The target is a cysteine hydrolase family protein from Aeromonas caviae.

Target sequence: MSSLSRPALLIIDIQVGLLHGPEAPHAGAETLANINRLSQAARSAALPVLAVRHTGPAGSPIAAGSPFWQLAPELVVGEADRVFDKQRPSAFHGTGLDGWLKEDGVQTLIVTGMKTQYCIDTTCRAAADLGYTVVLVSDAHTCMDTPLLTAPPDHRPSQRHPGRPLRAADEQRRGVRGARPHP

Starting binder sequence: DLDEIERRVDRALERVRREDRGGRFRLAIIALEAIQWAARQAKNGEPGLLPALAFYREYAEAVARREGDPEIRRILEEMIDRYFPVLEEEARRQ

Backbone model:
Amino acid sequence: MSSLSRPALLIIDIQVGLLHGPEAPHAGAETLANINRLSQAARSAALPVLAVRHTGPAGSPIAAGSPFWQLAPELVVGEADRVFDKQRPSAFHGTGLDGWLKEDGVQTLIVTGMKTQYCIDTTCRAAADLGYTVVLVSDAHTCMDTPLLTAPPDHRPSQRHPGRPLRAADEQRRGVRGARPHP
Amino acid sequence: DLDEIERRVDRALERVRREDRGGRFRLAIIALEAIQWAARQAKNGEPGLLPALAFYREYAEAVARREGDPEIRRILEEMIDRYFPVLEEEARRQ
Repeated sequence: MSSLSRPALLIIDIQVGLLHGPEAPHAGAETLANINRLSQAARSAALPVLAVRHTGPAGSPIAAGSPFWQLAPELVVGEADRVFDKQRPSAFHGTGLDGWLKEDGVQTLIVTGMKTQYCIDTTCRAAADLGYTVVLVSDAHTCMDTPLLTAPPDHRPSQRHPGRPLRAADEQRRGVRGARPHP
Repeated sequence: DLDEIERRVDRALERVRREDRGGRFRLAIIALEAIQWAARQAKNGEPGLLPALAFYREYAEAVARREGDPEIRRILEEMIDRYFPVLEEEARRQ
């Protein structure tokens, strides 16, 4: 932690409908506990903690204001934490995130939450393109009951951040499943 | 009657909230709130409510199946079985 340049913690999409709904991840409770441990450590170190909610369109299950759109009640949110909303997979798209991080002098973004193949991956790539050092914590993100493959692990189109260093836990789950995404 | 759904769910919410020591029943409360919120959306004629109701119903059913307190589980099951069909029918009419 002290070797990271001015870090902030970003918590992606830990919402009732996504964590507890019909497609809830198998390791959701453990992942959430790890996120709460990290966020508490970040607050104790006076580091910025931000939580983003994915907001679906009107009528969708996670439409703004719906009970399922709310942050999961198990997620600990501090008074100084910033909670904001996004409508696209990247937490940067159409939000104030880049501005807030720059205002606080943040250079390193620690990314947690769900879902690894969509919002996490897209947000990590956007952060890297914007110049942030990105740290993805392997035991603080999760995916659904599908293989953890956004693209072939070594494929360049992912515009990677170093997501590979933190894949050990996800690879264990992937190996158990063996399933494969279809287009 | 959509207003009756809101009133009935309010009473169920009051019952469950009184028993909610340390947040033990937070997910059950959210399931009941989803029924109430859906009733409000149906009253407002919100488009696209039907697919959202399917999601809310699956969530509420999963919470009820996992609920260890038999009284809270029965409250959830009753509200689910009674009101999701009504809300779904109302959403189809809109």

All structures and outcomes here are computed predictions, with no experiment behind them.

## Variant 1: positions 30, 34 and 52

The binder substitutions I30→V + A34→N + A52→D score below the starting design, which remains the parent sequence. They shorten a hydrophobic side chain and add an amide in helix 2, and put a charge in helix 3. Neither binder is placed reliably on the target, so contacts cannot explain the result.

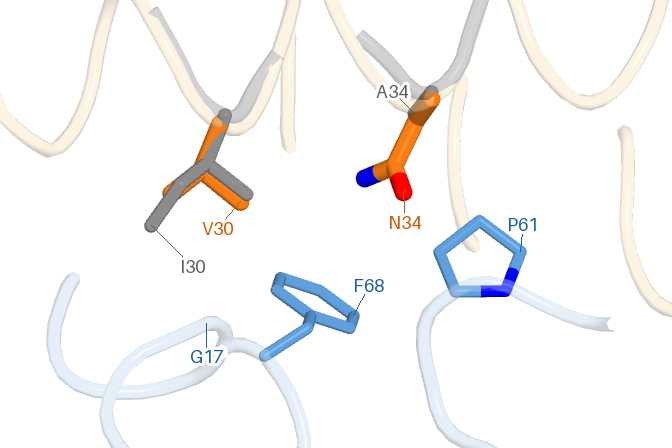
I30→V + A34→N near target G17, P61 and F68, with the parent laid onto the variant's pose; old side chains are gray, new ones orange and target residues blue. Only one of the repeated predictions is pictured each time, with dashes for its possible hydrogen bonds; some don't hold up in repeat predictions, and the text doesn't count them.

## Variant 2: position 58

E58→L is predicted to impair binding. Trading an acid in helix 3 for leucine adds hydrophobic surface, but the binder's position on the target stays unresolved.

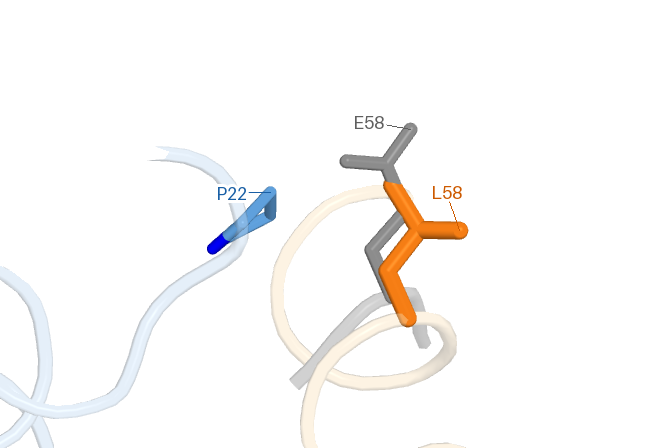
E58→L, shown with target P22.

## Variant 3: positions 34, 56 and 59

A34→Q + Y56→H + Y59→F is inferior to the parent sequence by the score. Helix 2 gains a longer polar side chain, while in helix 3 one tyrosine becomes a smaller imidazole and another loses its hydroxyl. The effects cannot be separated, and there are no dependable contacts to compare.

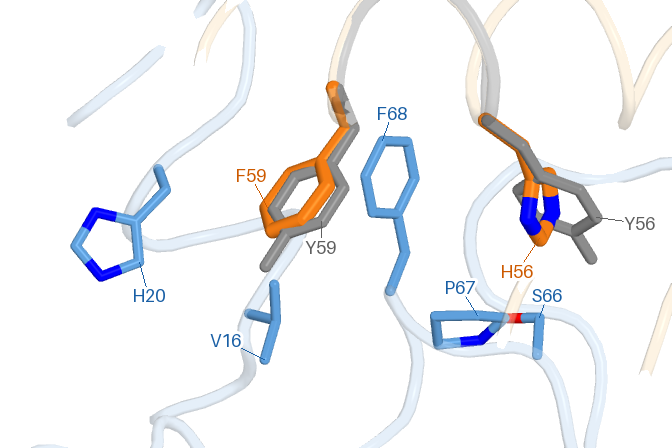
Y56→H + Y59→F with target V16, H20, S66, P67 and F68, the parent laid onto the variant's pose.

## Variant 4: positions 27, 52 and 56

With L27→F + A52→T + Y56→L, the binder is predicted to bind worse. Helix 2 gains an aromatic ring, while helix 3 loses one and takes on a β-branched residue, generally less suited to helices than alanine. Docking remains too uncertain to show which change matters.

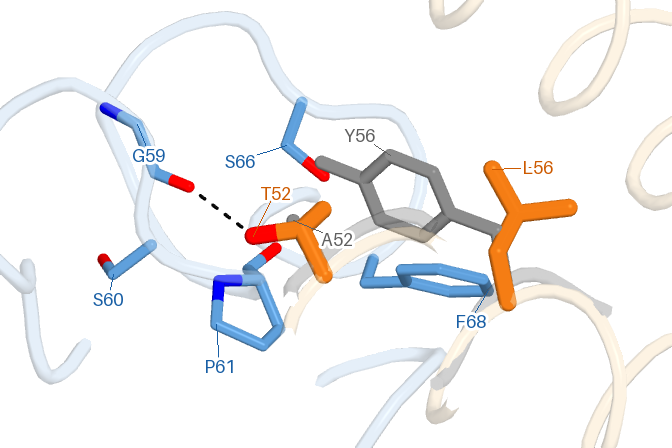
A52→T + Y56→L beside target G59, S60, P61, S66 and F68.

## Variant 5: positions 26 and 33

R26→N + E33→T scores below the parent sequence. Two long, charged side chains in helix 2 become short, neutral ones with lower helix propensity. No trustworthy interface emerges to account for the drop.

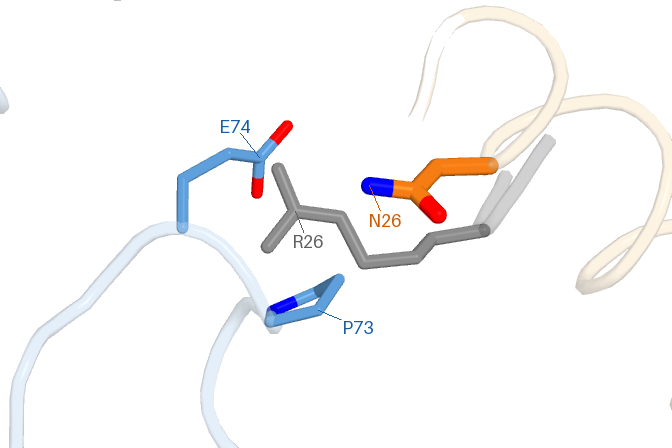
R26→N near target P73 and E74.

## Variant 6: positions 26, 27 and 30

R26→E + L27→H + I30→S is predicted to impair binding. It reverses a charge and makes two hydrophobic positions in helix 2 more polar. Lost nonpolar surface may contribute, but the modelled placement is too doubtful to confirm this.

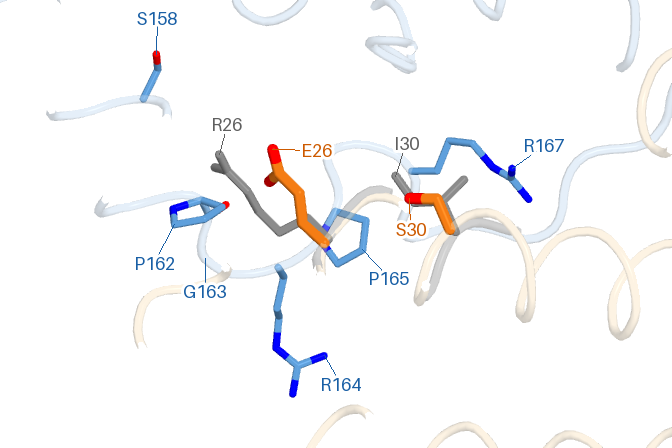
R26→E + I30→S with target S158, P162, R164, P165 and R167, the parent laid onto the variant's pose.

## Variant 7: position 34

A34→F is inferior by the score. A bulky ring replaces a methyl group in helix 2 without giving the binder a defined site. The position may have little room, though no reliable contact shows that here.

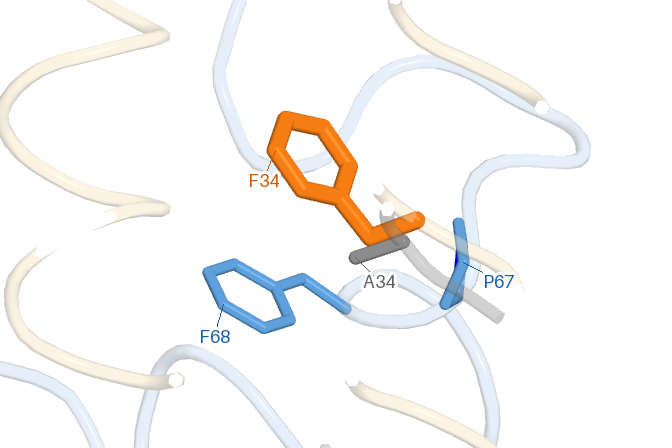
A34→F beside target P67 and F68.

## Variant 8: positions 27, 33 and 52

The variant L27→M + E33→D + A52→L is predicted to bind worse than the parent sequence. Helix 2 receives a more flexible hydrophobic residue and a shorter acid, and helix 3 gains bulk. With the complex still poorly defined, the cause is unclear.

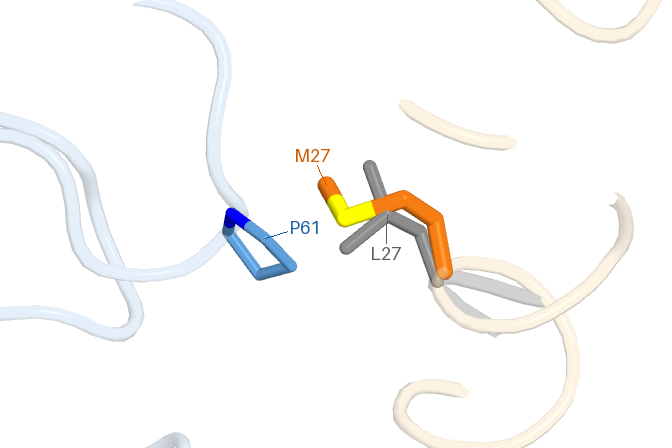
L27→M near target P61, with the parent laid onto the variant's pose.

## Variant 9: positions 26, 33 and 58

R26→S + E33→D + E58→A scores below the parent sequence, which is still the starting design. Shortening these charged side chains in helices 2 and 3 yields no convincing binding mode, and so no contacts to interpret.

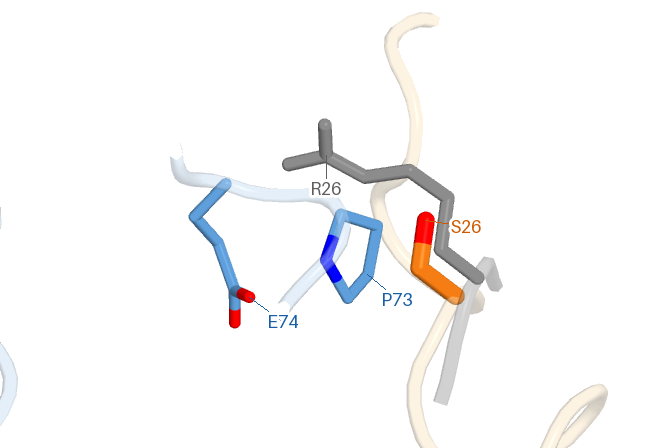
R26→S beside target P73 and E74.

## Variant 10: positions 33 and 55

E33→W + F55→Q is predicted to improve binding, and this variant becomes the parent sequence. The binder now has a well-defined place on the target. Its W33, in helix 2, lies against target P67 and Q70, and its Q55, in helix 3, meets target P22 and P61.

Tryptophan offers a broad, flat face that suits a proline ring far better than a carboxylate does. Glutamine can rest its methylene groups against prolines while leaving its amide available to water. Either change could help settle the binder, but neither is tested alone.

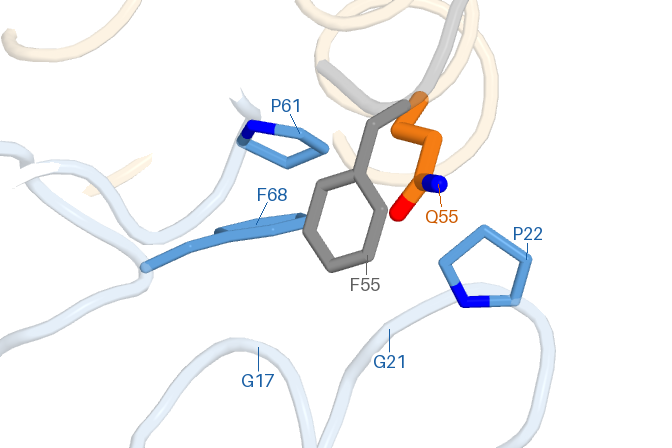
F55→Q among target G17, G21, P22, P61 and F68.

## Variant 11: position 37

W37→Y scores far below the new parent sequence and is dropped. In the parent, this helix 2 tryptophan covers target A63, G65, S66 and P67 and hydrogen bonds to the backbone of G65. With tyrosine, the binder no longer docks reliably. An aromatic ring alone appears insufficient: the indole's size, and perhaps the position of its NH, probably match this stretch of small residues and accessible backbone.

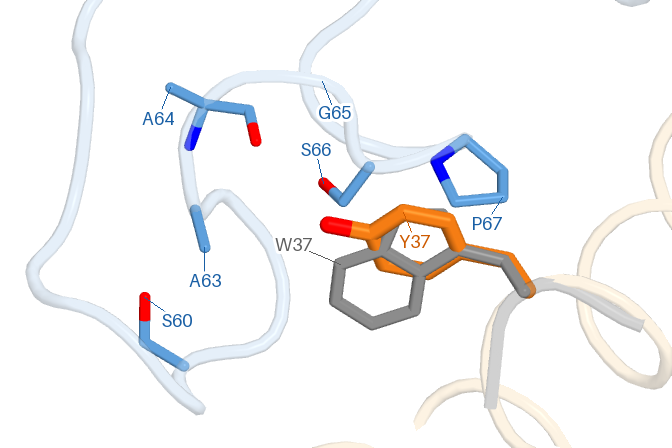
W37→Y with target S60 and A63 through P67, the variant laid onto the parent's pose.

## Variant 12: positions 27, 46 and 56

L27→S + E46→T + Y56→L is predicted to bind far worse, leaving the parent sequence unchanged. In the parent, binder L27 contacts target H20, and loop residue E46 just grazes target A58 and G59. Binder Y56 rests against target P61 and F68 and hydrogen bonds to the P61 backbone.

The variant loses its defined placement. Leucine cannot make the tyrosine's hydrogen bond, and serine offers target H20 little surface, so both are plausible causes, although the combination isolates neither.

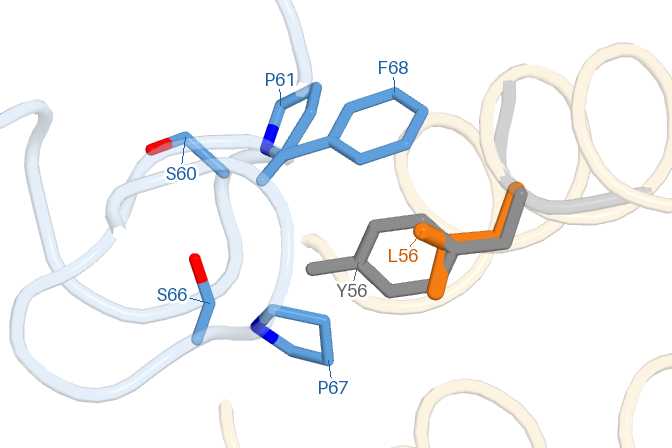
Y56→L with target S60, P61, S66, P67 and F68, the variant laid onto the parent's pose.

## Variant 13: positions 27, 46 and 51

L27→F + E46→Q + P51→E is far superior by the score and becomes the parent sequence. Where binder L27 reaches only target H20, F27 also spans P73 and E74. Binder Q46 turns a glancing touch on target A58 and G59 into fuller packing. In helix 3, E51 contacts target P61, whereas the proline has no consistent partner, and unchanged L49 now meets target G59.

The larger ring likely extends one end of the interface, while replacing the proline and neutralizing the loop residue may let the other end sit closer. The credit belongs to the set. L27→F also appears in the lower-scoring variant 4, with different companions and a different parent, so it does not ensure a gain.

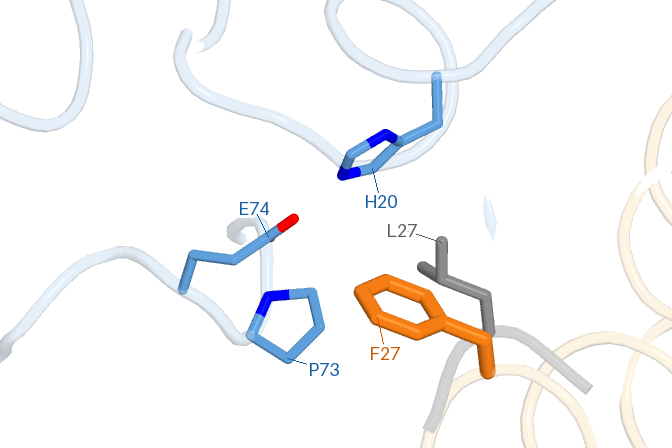
L27→F beside target H20, P73 and E74.

## Variant 14: positions 49 and 51

L49→E + E51→A is predicted to impair binding severely and is not kept. Binder E49 still touches target G59 and adds a hydrogen bond between their backbones, and binder A52 picks up target S60. However, A51 gives up the contact with target P61. The losses also spread beyond helix 3: binder A34 parts from target P67, W37 from target A63, and Q46 from target A58.

This pattern suggests a shift in the binder's seating that the new hydrogen bond cannot repay. The charge at 49, the shorter side chain at 51, or both could be responsible.

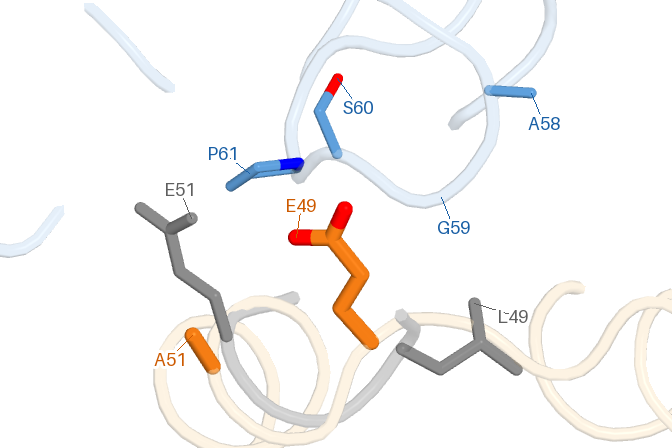
L49→E + E51→A along target A58, G59, S60 and P61.

## Variant 15: positions 26, 30 and 34

R26→M + I30→W + A34→I scores far below the parent sequence, which is retained. In the parent, these helix 2 residues form a row, with R26 on target P73, I30 on target V16 and P73, and A34 on target P67. The variant adopts a different orientation, putting M26 on target E23, W30 on target G17, P22, P61 and F68, and I34 on target F68.

The added bulk at 30 and 34 probably does not fit the original arrangement. The tryptophan finds new partners, but the complex as a whole does not benefit.

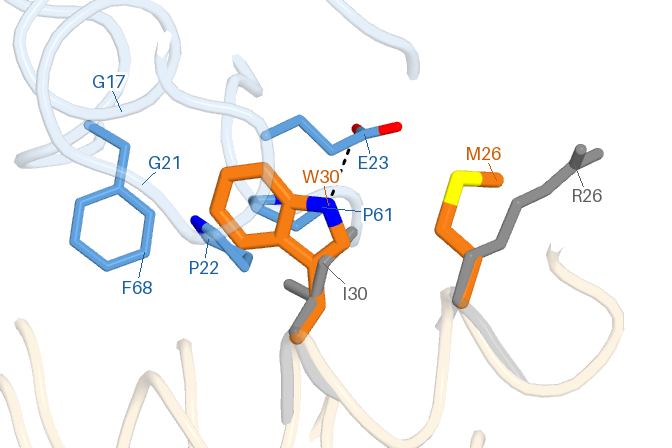
R26→M + I30→W with target G17, P22, E23, P61 and F68, the parent laid onto the variant's pose.

## Variant 16: position 59

Y59→F is predicted to bind better and is carried forward into the parent sequence. This helix 3 ring keeps its contacts with target H20 and F68 and adds target V16. The tyrosine makes no modelled hydrogen bond to the target, so removing its hydroxyl plausibly avoids burying an unsatisfied polar group and lets the ring approach the valine. In variant 3, the accompanying substitutions or the lack of a settled interface may mask this benefit.

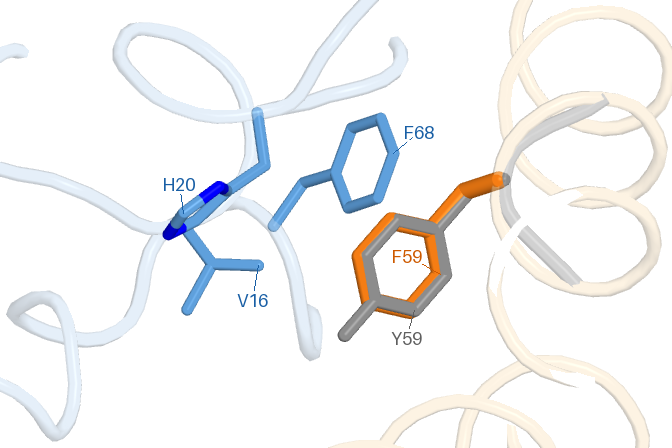
Y59→F among target V16, H20 and F68.

## Variant 17: position 27

F27→A is inferior by the score, so phenylalanine stays. Alanine keeps none of the ring's contacts with target H20, P73 and E74, and binder F59 also loses target V16. This single substitution supports a direct contribution from F27 and suggests that it helps hold the neighbouring part of the interface in place.

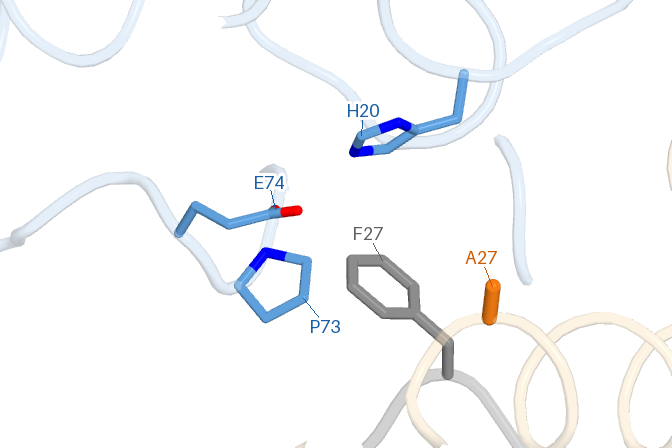
F27→A with target H20, P73 and E74.

## The resulting design

Variant 16 is the best overall. It carries L27→F + E33→W + E46→Q + P51→E + F55→Q + Y59→F, has a confidently modelled interface, and is predicted to bind far better than the starting design.

Final binder sequence: DLDEIERRVDRALERVRREDRGGRFRFAIIALWAIQWAARQAKNGQPGLLEALAQYREFAEAVARREGDPEIRRILEEMIDRYFPVLEEEARRQ

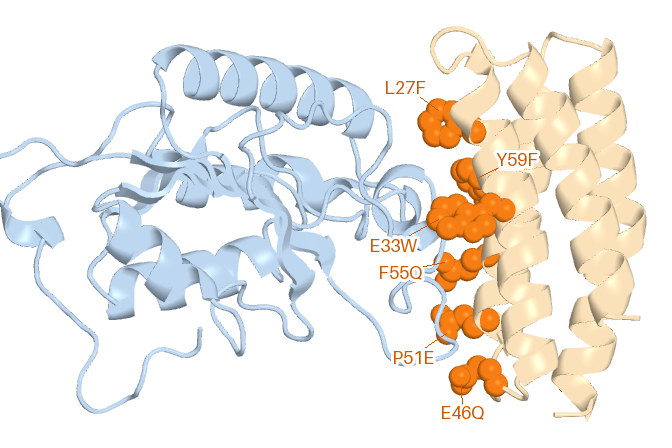
The whole final complex, with the target pale blue, the binder pale orange and side chains that differ from the start as orange spheres.

## What the predictions favor

The predictions favor close packing, much of it aromatic, over a target surface rich in prolines and small loop residues. In binder helix 2, that means phenylalanine at 27 against target H20, P73 and E74, and tryptophan at 37 across target A63 and G65 through P67. In helix 3, phenylalanine is preferred to tyrosine at 59, facing target V16, H20 and F68. Single substitutions support each of these choices.

Evidence for the rest comes from combined changes. It favors binder W33 on target P67 and Q70, Q55 on target P22 and P61, and Y56 with its hydrogen bond to the target P61 backbone. Binder Q46, L49 and E51 supply fairly long side chains along the target loop from A58 to P61, where even the polar ones contribute through packing.

The predictions also favor keeping binder R26, a moderate hydrophobic residue at 30 and alanine at 34. They argue against smaller side chains at 27 and 37 and, less directly, against replacing Y56, adding bulk at 30 and 34, or pairing an acid at 49 with alanine at 51.